Researcher: The target is an ABM domain-containing protein from Actinomycetes.

Target sequence: MIRTILTFTPDPAAIEEIERIYAAGDVLAYSLEQTRALASELAVDIDDPEHPEIVVTALWPDEAAYQEWLDHPRRAAAAPGLPELVGPVGAARRYEVRQRVVKAEDQSVRHDV

Starting binder sequence: HELSEEEKRERRAEYAERFAEELPILEELLERLREKGVSDEEYEKYYRYYYFFKSMLFMLNNPGNANYFSLKGIENSYELAKEVASELRALVQ

Modelled complex:
């Protein structure tokens, strides 16, 4: 199980537009529909409003599932206009998940890994 | 055969040139599609593809984005651009 974290460091003024683009294109849902991805999130930094980070995270059953997304012909097509706002973007960082625990709606705790 | 980092940069530059050649073609086909009087929904579908390829070229022209794309992803996106052009040509005949 692999977790990926893609980090943007945009100007603060661009944050709302970046969120709008992701929502309008339904980018996270599209990646889940097109791949074997298990979950995905977009999160905005709440600690440093002058130098904010945006992280796009996803959970994959294996590296091959993530590679299918990287190779997908429409990966950037879901977010037109995004490149102009986020500036230079590197590769997402990849983490092997060694422990994963979730709480169900009944407040029970499950170990997924 | 794996490519070196320099070979990958050269391939990305080649694709940037190919996208730059394709964009004017797609623009003309979109103009013809509008003249044909298709629905706003059908026009917007193809315009969104065009805008994606324009954004792709913008990112490819900035070397700071080099590691965001997989080379295979770039290749697959370019093949899609050619397919979209072929679809548009059929629609505007």
């Amino acid at each position: 199980m692999i977790r990926t974290i893609l980090t943007f460091t945009p100007d603060p003024a661009a944050i709302e537009e970046i969120e709008r683009i992701y929502a309008a294109g339904d980018v996270l849902a599209y990646s889940l529909e097109q791949t074997r991805a298990l979950a995905s999130e977009l999160a905005v930094d709440i600690d440093d409003p002058e130098h904010p980070e945006i992280v796009v995270t996803a959970l994959w059953p294996d590296e091959a599932a993530y590679q299918e997304w990287l190779d997908h012909p429409r990966r950037a097509a879901a977010a037109p206009g995004l490149p102009e706002l986020v500036g230079p973007v590197g590769a997402a960082r990849r983490y092997e998940v060694r422990q994963r625990v979730v709480k169900a709606e009944d407040q029970s705790v499950r170990h997924d890994v | 055969h794996e490519l070196s980092e320099e070979e990958k940069r050269e391939r990305r530059a080649e694709y940037a040139e190919r996208f730059a050649e394709e964009l004017p073609i797609l623009e003309e086909l979109l103009e013809r599609l509008r003249e044909k009087g298709v629905s706003d929904e059908e026009y917007e579908k193809y315009y969104r593809y065009y805008y994606f390829f324009k954004s792709m070229l913008f990112m490819l022209n900035n070397p700071g984005n080099a590691n965001y794309f997989s080379l295979k992803g770039i290749e697959n996106s370019y093949e899609l651009a050619k397919e979209v052009a072929s679809e548009l040509r059929a629609l505007v005949q």

Modeller: All the structures and outcomes here are computed rather than measured, so they are plausible but unconfirmed.

Researcher: The first trial is G64K, in the binder's third helix, where the glycine only grazes the target's P88, V89 and G90. What happens?

Modeller: It brings a large predicted gain, and this design becomes the current lead. K64 rests against P88, probably because lysine's long hydrocarbon stem reaches a ring that glycine cannot cover. Replacing glycine may also steady the helix. Other contacts shift too: the binder's F52 moves from target A76 to R74, M56 meets A76, and Y68 adds a hydrogen bond to the backbone of R75.

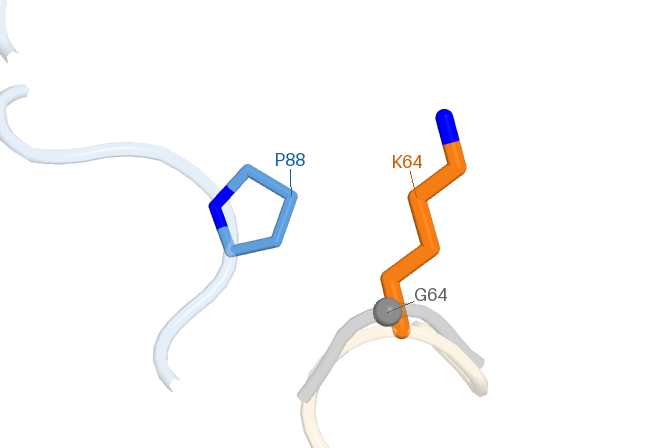
G64K beside target P88, with the old side chain gray, the new one orange and the target's residues blue. Throughout, dashed lines are the polar contacts of just the one model drawn; some don't hold up in repeat predictions, and the text doesn't count them.

Researcher: Next door, the binder's N65 hydrogen-bonds to the backbone of target V89. How does N65M fare?

Modeller: The predicted loss is large, and the binder can no longer be placed reliably on the target. Methionine lacks the amide that makes this bond, so the change may remove an anchor on that target loop.

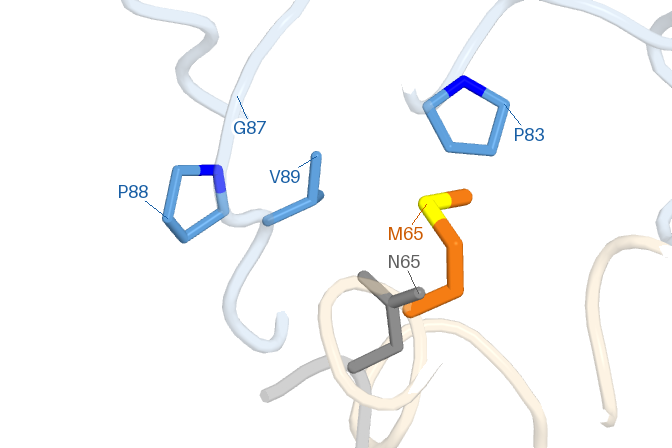
N65M with target P83, G87, P88 and V89.

Researcher: In the binder's second helix, F58 lies against the target's P83 and E84. What about F58R?

Modeller: That gives a large predicted loss. R58 still touches E84 and forms a salt bridge with it, but gives up P83, while the binder's M56 and Y68 both lose target A76. An aromatic ring suits the flat, nonpolar face of a proline, and the new charge pair apparently cannot replace that fit.

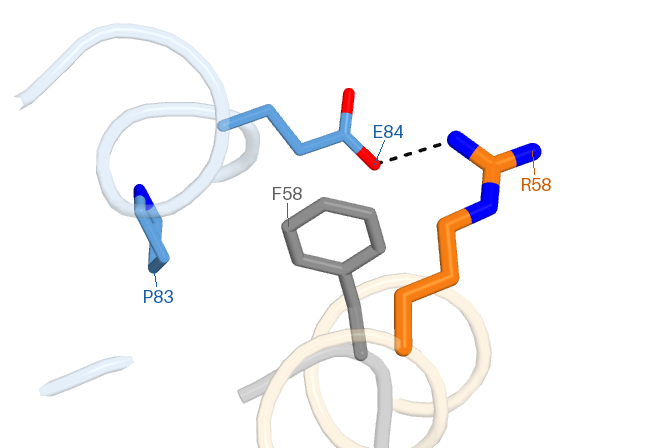
F58R with target P83 and E84.

Researcher: In the same helix, Y51 rests on target P80. Does Y51F make a difference?

Modeller: The prediction is essentially unchanged, so the current lead keeps its tyrosine. F51 meets P80 too, which suggests that the ring does the work and the hydroxyl adds little.

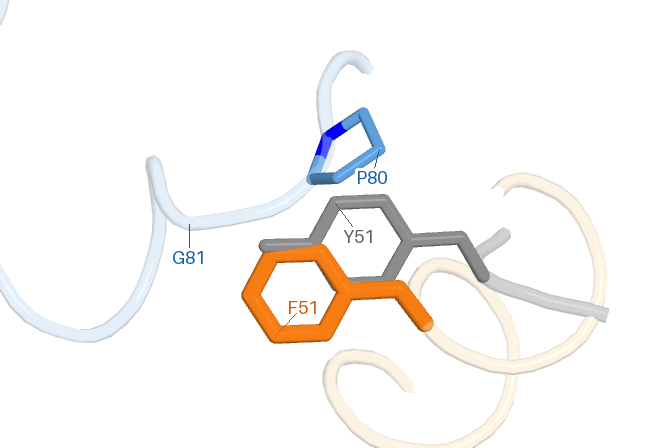
Y51F with target P80 and G81.

Researcher: Back in the binder's third helix, N67 only brushes the target's G90 and A91. What does N67L do?

Modeller: It causes a large predicted loss, with no dependable bound arrangement. Such light contacts don't explain the result. Asparagine may help shape this part of the binder, or branched, nonpolar leucine may sit poorly beside the target's backbone.

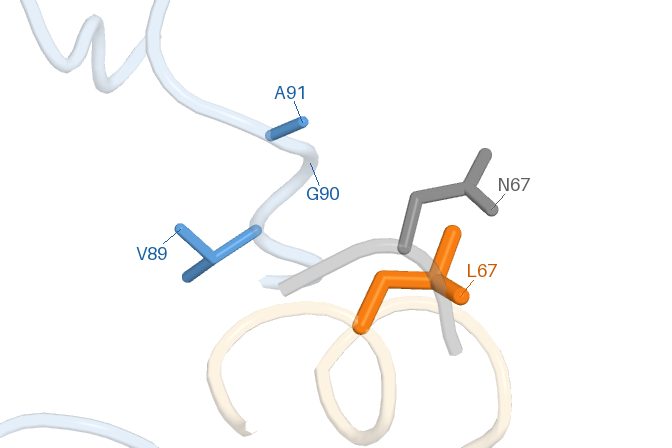
N67L laid onto the earlier design's pose, with target V89, G90 and A91.

Researcher: The binder's Y68 touches target L6, R75, A76 and V89, and hydrogen-bonds to R75 through both its backbone and its side chain. How does Y68L come out?

Modeller: As a large predicted loss, leaving the binder's position uncertain. Tyrosine bridges a target strand and two loop stretches. Leucine is also hydrophobic, but it is shorter and has neither ring nor hydroxyl, so it probably cannot span them.

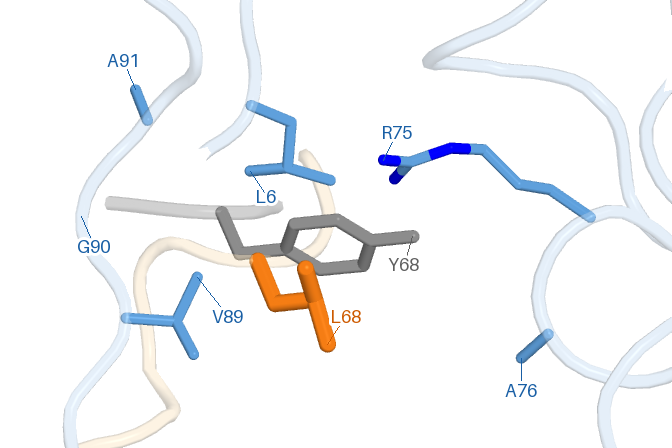
Y68L with target L6, R75, A76, V89, G90 and A91.

Researcher: S70, in the binder loop just beyond, sits against target L70 and hydrogen-bonds to D71. What follows from S70H?

Modeller: A large loss is predicted, and no trustworthy complex emerges. Histidine can form hydrogen bonds, but its ring may not match the close approach that a small hydroxyl makes to this target helix.

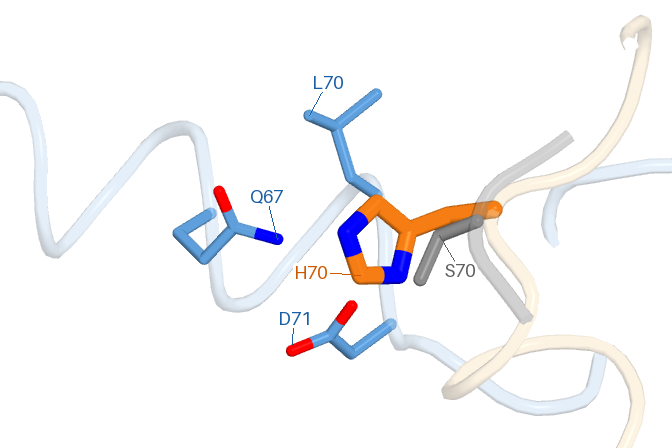
S70H laid onto the earlier design's pose, with target Q67, L70 and D71.

Researcher: And S70N, replacing the same serine beside target L70 and D71?

Modeller: This too is a large predicted loss with no settled placement. Asparagine is polar and smaller than histidine, so polarity alone seems insufficient. Serine's particular size and bonding geometry probably matter.

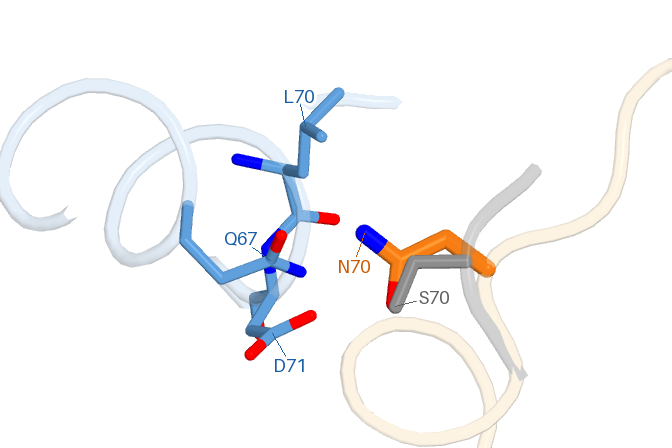
S70N laid onto the earlier design's pose, with target Q67, L70 and D71.

Researcher: Return to the binder's Y68, among target L6, R75, A76 and V89. What is the result of Y68Q?

Modeller: The model predicts a large loss and cannot say where the binder sits. Glutamine offers hydrogen bonding, as leucine offered hydrophobicity, and neither suffices. The site probably needs the broad ring, perhaps together with its hydroxyl.

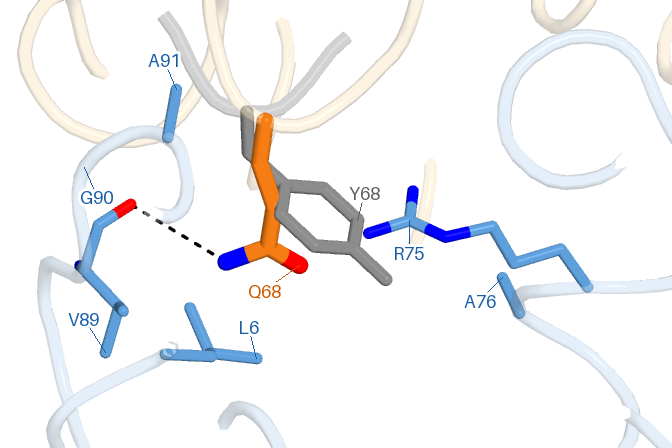
Y68Q with target L6, R75, A76, V89, G90 and A91.

Researcher: What about N65G, at the binder asparagine that bonds to the backbone of target V89?

Modeller: The outcome is a large predicted loss. G65 only skims P88 and V89, and the hydrogen bond is gone. The binder's F58 also loses target E84, and new contacts such as M59 with P88 don't compensate. Since both glycine and methionine fall short, the missing amide is a likelier cause than size, though glycine may also loosen the helix.

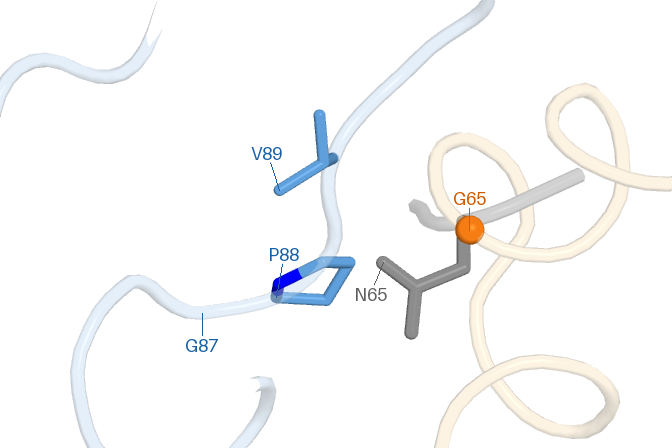
N65G with target G87, P88 and V89.

Researcher: In the binder's second helix, Y49 now makes only glancing contact with target R74. How does Y49D do?

Modeller: It earns a clear predicted gain and becomes the current lead, carrying G64K with it. D49 forms a salt bridge with R74. A negative carboxylate probably suits that positive side chain better than a loosely engaged ring does. The gain comes even though the binder's Y68 loses its side-chain bond to the R75 backbone, so that bond looks dispensable.

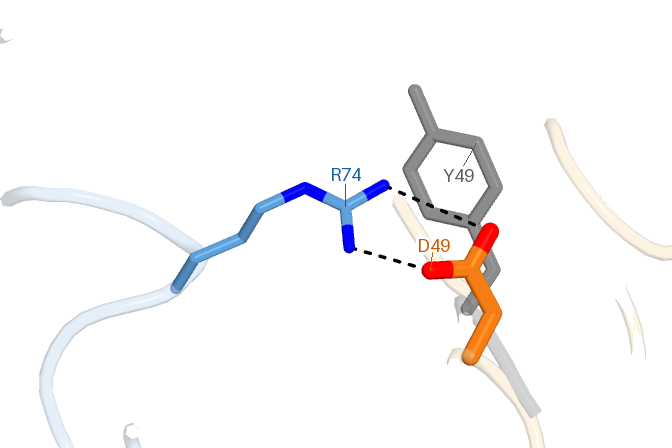
Y49D with target R74.

Researcher: On this lead, the binder's S70 still touches target L70 and bonds to D71. What happens with S70R?

Modeller: There is a clear predicted loss. R70 keeps the L70 contact, forms a salt bridge with D71 and hydrogen-bonds to Q67, while the binder's N67 gains contacts with target G90 and A91. These additions don't explain a loss. All three replacements tried here are larger than serine, so extra bulk may disturb the binder's loop or its seating.

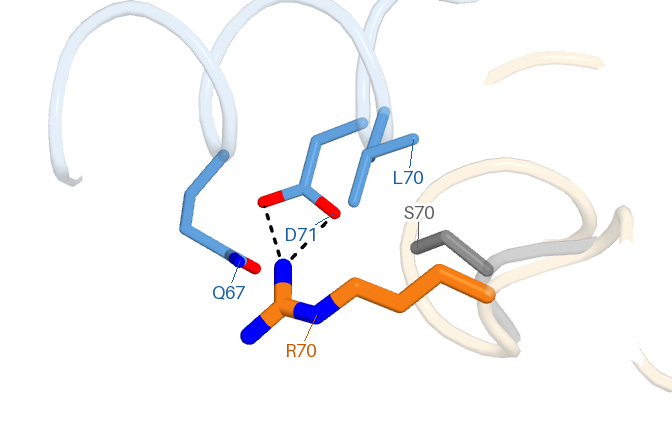
S70R with target Q67, L70 and D71.

Researcher: F52, in the binder's second helix, lies against target R74 and A77. What is the effect of F52G?

Modeller: The predicted outcome hardly moves, and the current lead stays. G52 makes only faint contact with A76 and A77. The binder's M56 and Y68 lose A76, and its S77 loses a bond to the P73 backbone. Meanwhile D49 settles against R74, Y51 reaches G81 and binder S70 bonds to the backbone of target L70. These adjustments may offset the missing ring, or the ring may contribute little.

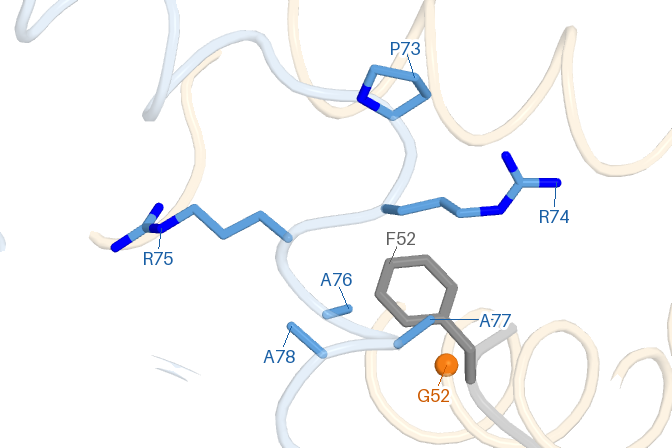
F52G with target P73, R74, R75, A76, A77 and A78.

Researcher: N65M comes up again, now with D49 present. The binder's asparagine still bonds to the backbone of target V89. How does it go?

Modeller: This time it is a clear predicted loss, milder than before. The binder finds a position, with M65 against P88, but the V89 bond is absent and the binder's Y68 loses target A76 and V89. The D49 salt bridge may help hold the complex in place, yet a nonpolar contact still seems a poor substitute for the amide's bond.

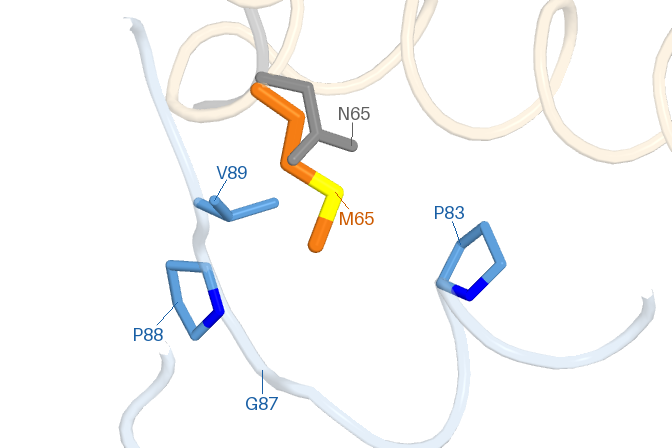
N65M with target P83, G87, P88 and V89.

Researcher: The binder's K64 rests against target P88. What does K64M give?

Modeller: No appreciable predicted change, so lysine stays. M64 covers P88 as well, and the binder's Y68 regains its side-chain bond to the R75 backbone. The positive charge therefore seems unnecessary. What lysine and methionine share is a long, helix-friendly side chain that can lie against proline.

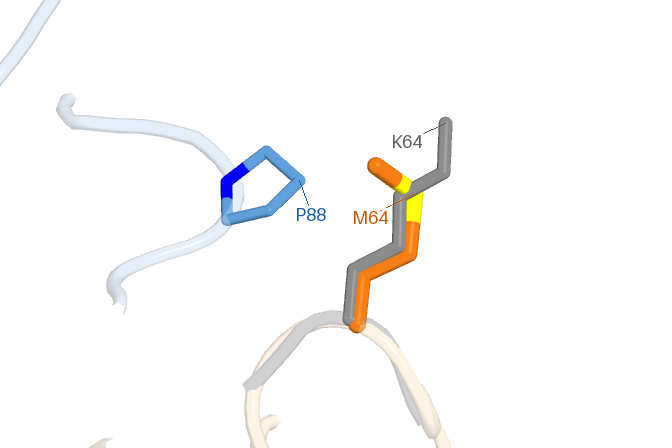
K64M with target P88.

Researcher: And F58S, at the binder ring that covers target P83 and E84?

Modeller: That change carries a large predicted loss. S58 has no lasting contact with the target, and the binder's Y68 loses target L6 and A76. Arginine and serine both give up P83 and both disturb Y68, which suggests that the phenylalanine helps seat the wider interface.

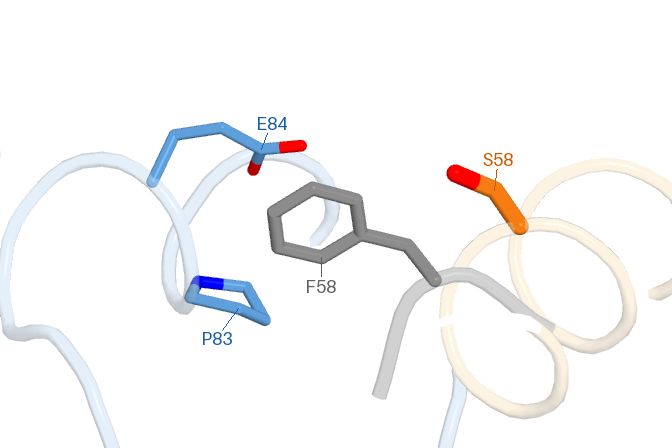
F58S with target P83 and E84.

Researcher: Which design is best overall?

Modeller: The one carrying G64K and Y49D. It shows a large predicted gain over the start, and its interface is modelled with confidence.

Final binder sequence: HELSEEEKRERRAEYAERFAEELPILEELLERLREKGVSDEEYEKYYRDYYFFKSMLFMLNNPKNANYFSLKGIENSYELAKEVASELRALVQ

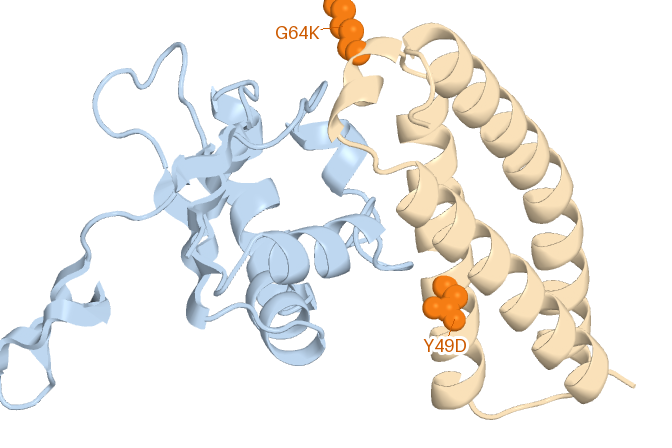
The whole final complex, with the target pale blue, the binder pale orange and the changed side chains, D49 and K64, as orange spheres.

Researcher: What does this target want from a binder?

Modeller: The predictions favor aromatic rings at binder positions 58 and 68: phenylalanine over the target's P83 and E84, and tyrosine among L6, R75, A76 and V89. They favor compact polar side chains at 65 and 70, with asparagine bonding to the V89 backbone and serine to D71. Asparagine is also preferred to leucine at 67, for reasons that remain unclear.

The predicted gains come from strengthening loose contacts, with a long side chain at binder position 64 against target P88 and an aspartate at 49 opposite R74. Position 51 accepts either tyrosine or phenylalanine, and 52 tolerates losing its ring. The binder's fourth helix also meets target D71, P73 and R74, but no trial tests it.

The changes to avoid are removing the rings at 58 or 68, losing the amide at 65 and enlarging the serine at 70. A new salt bridge is favored where it replaces a weak contact, as at 49, but not where it displaces a residue that already fits, as at 58 and 70.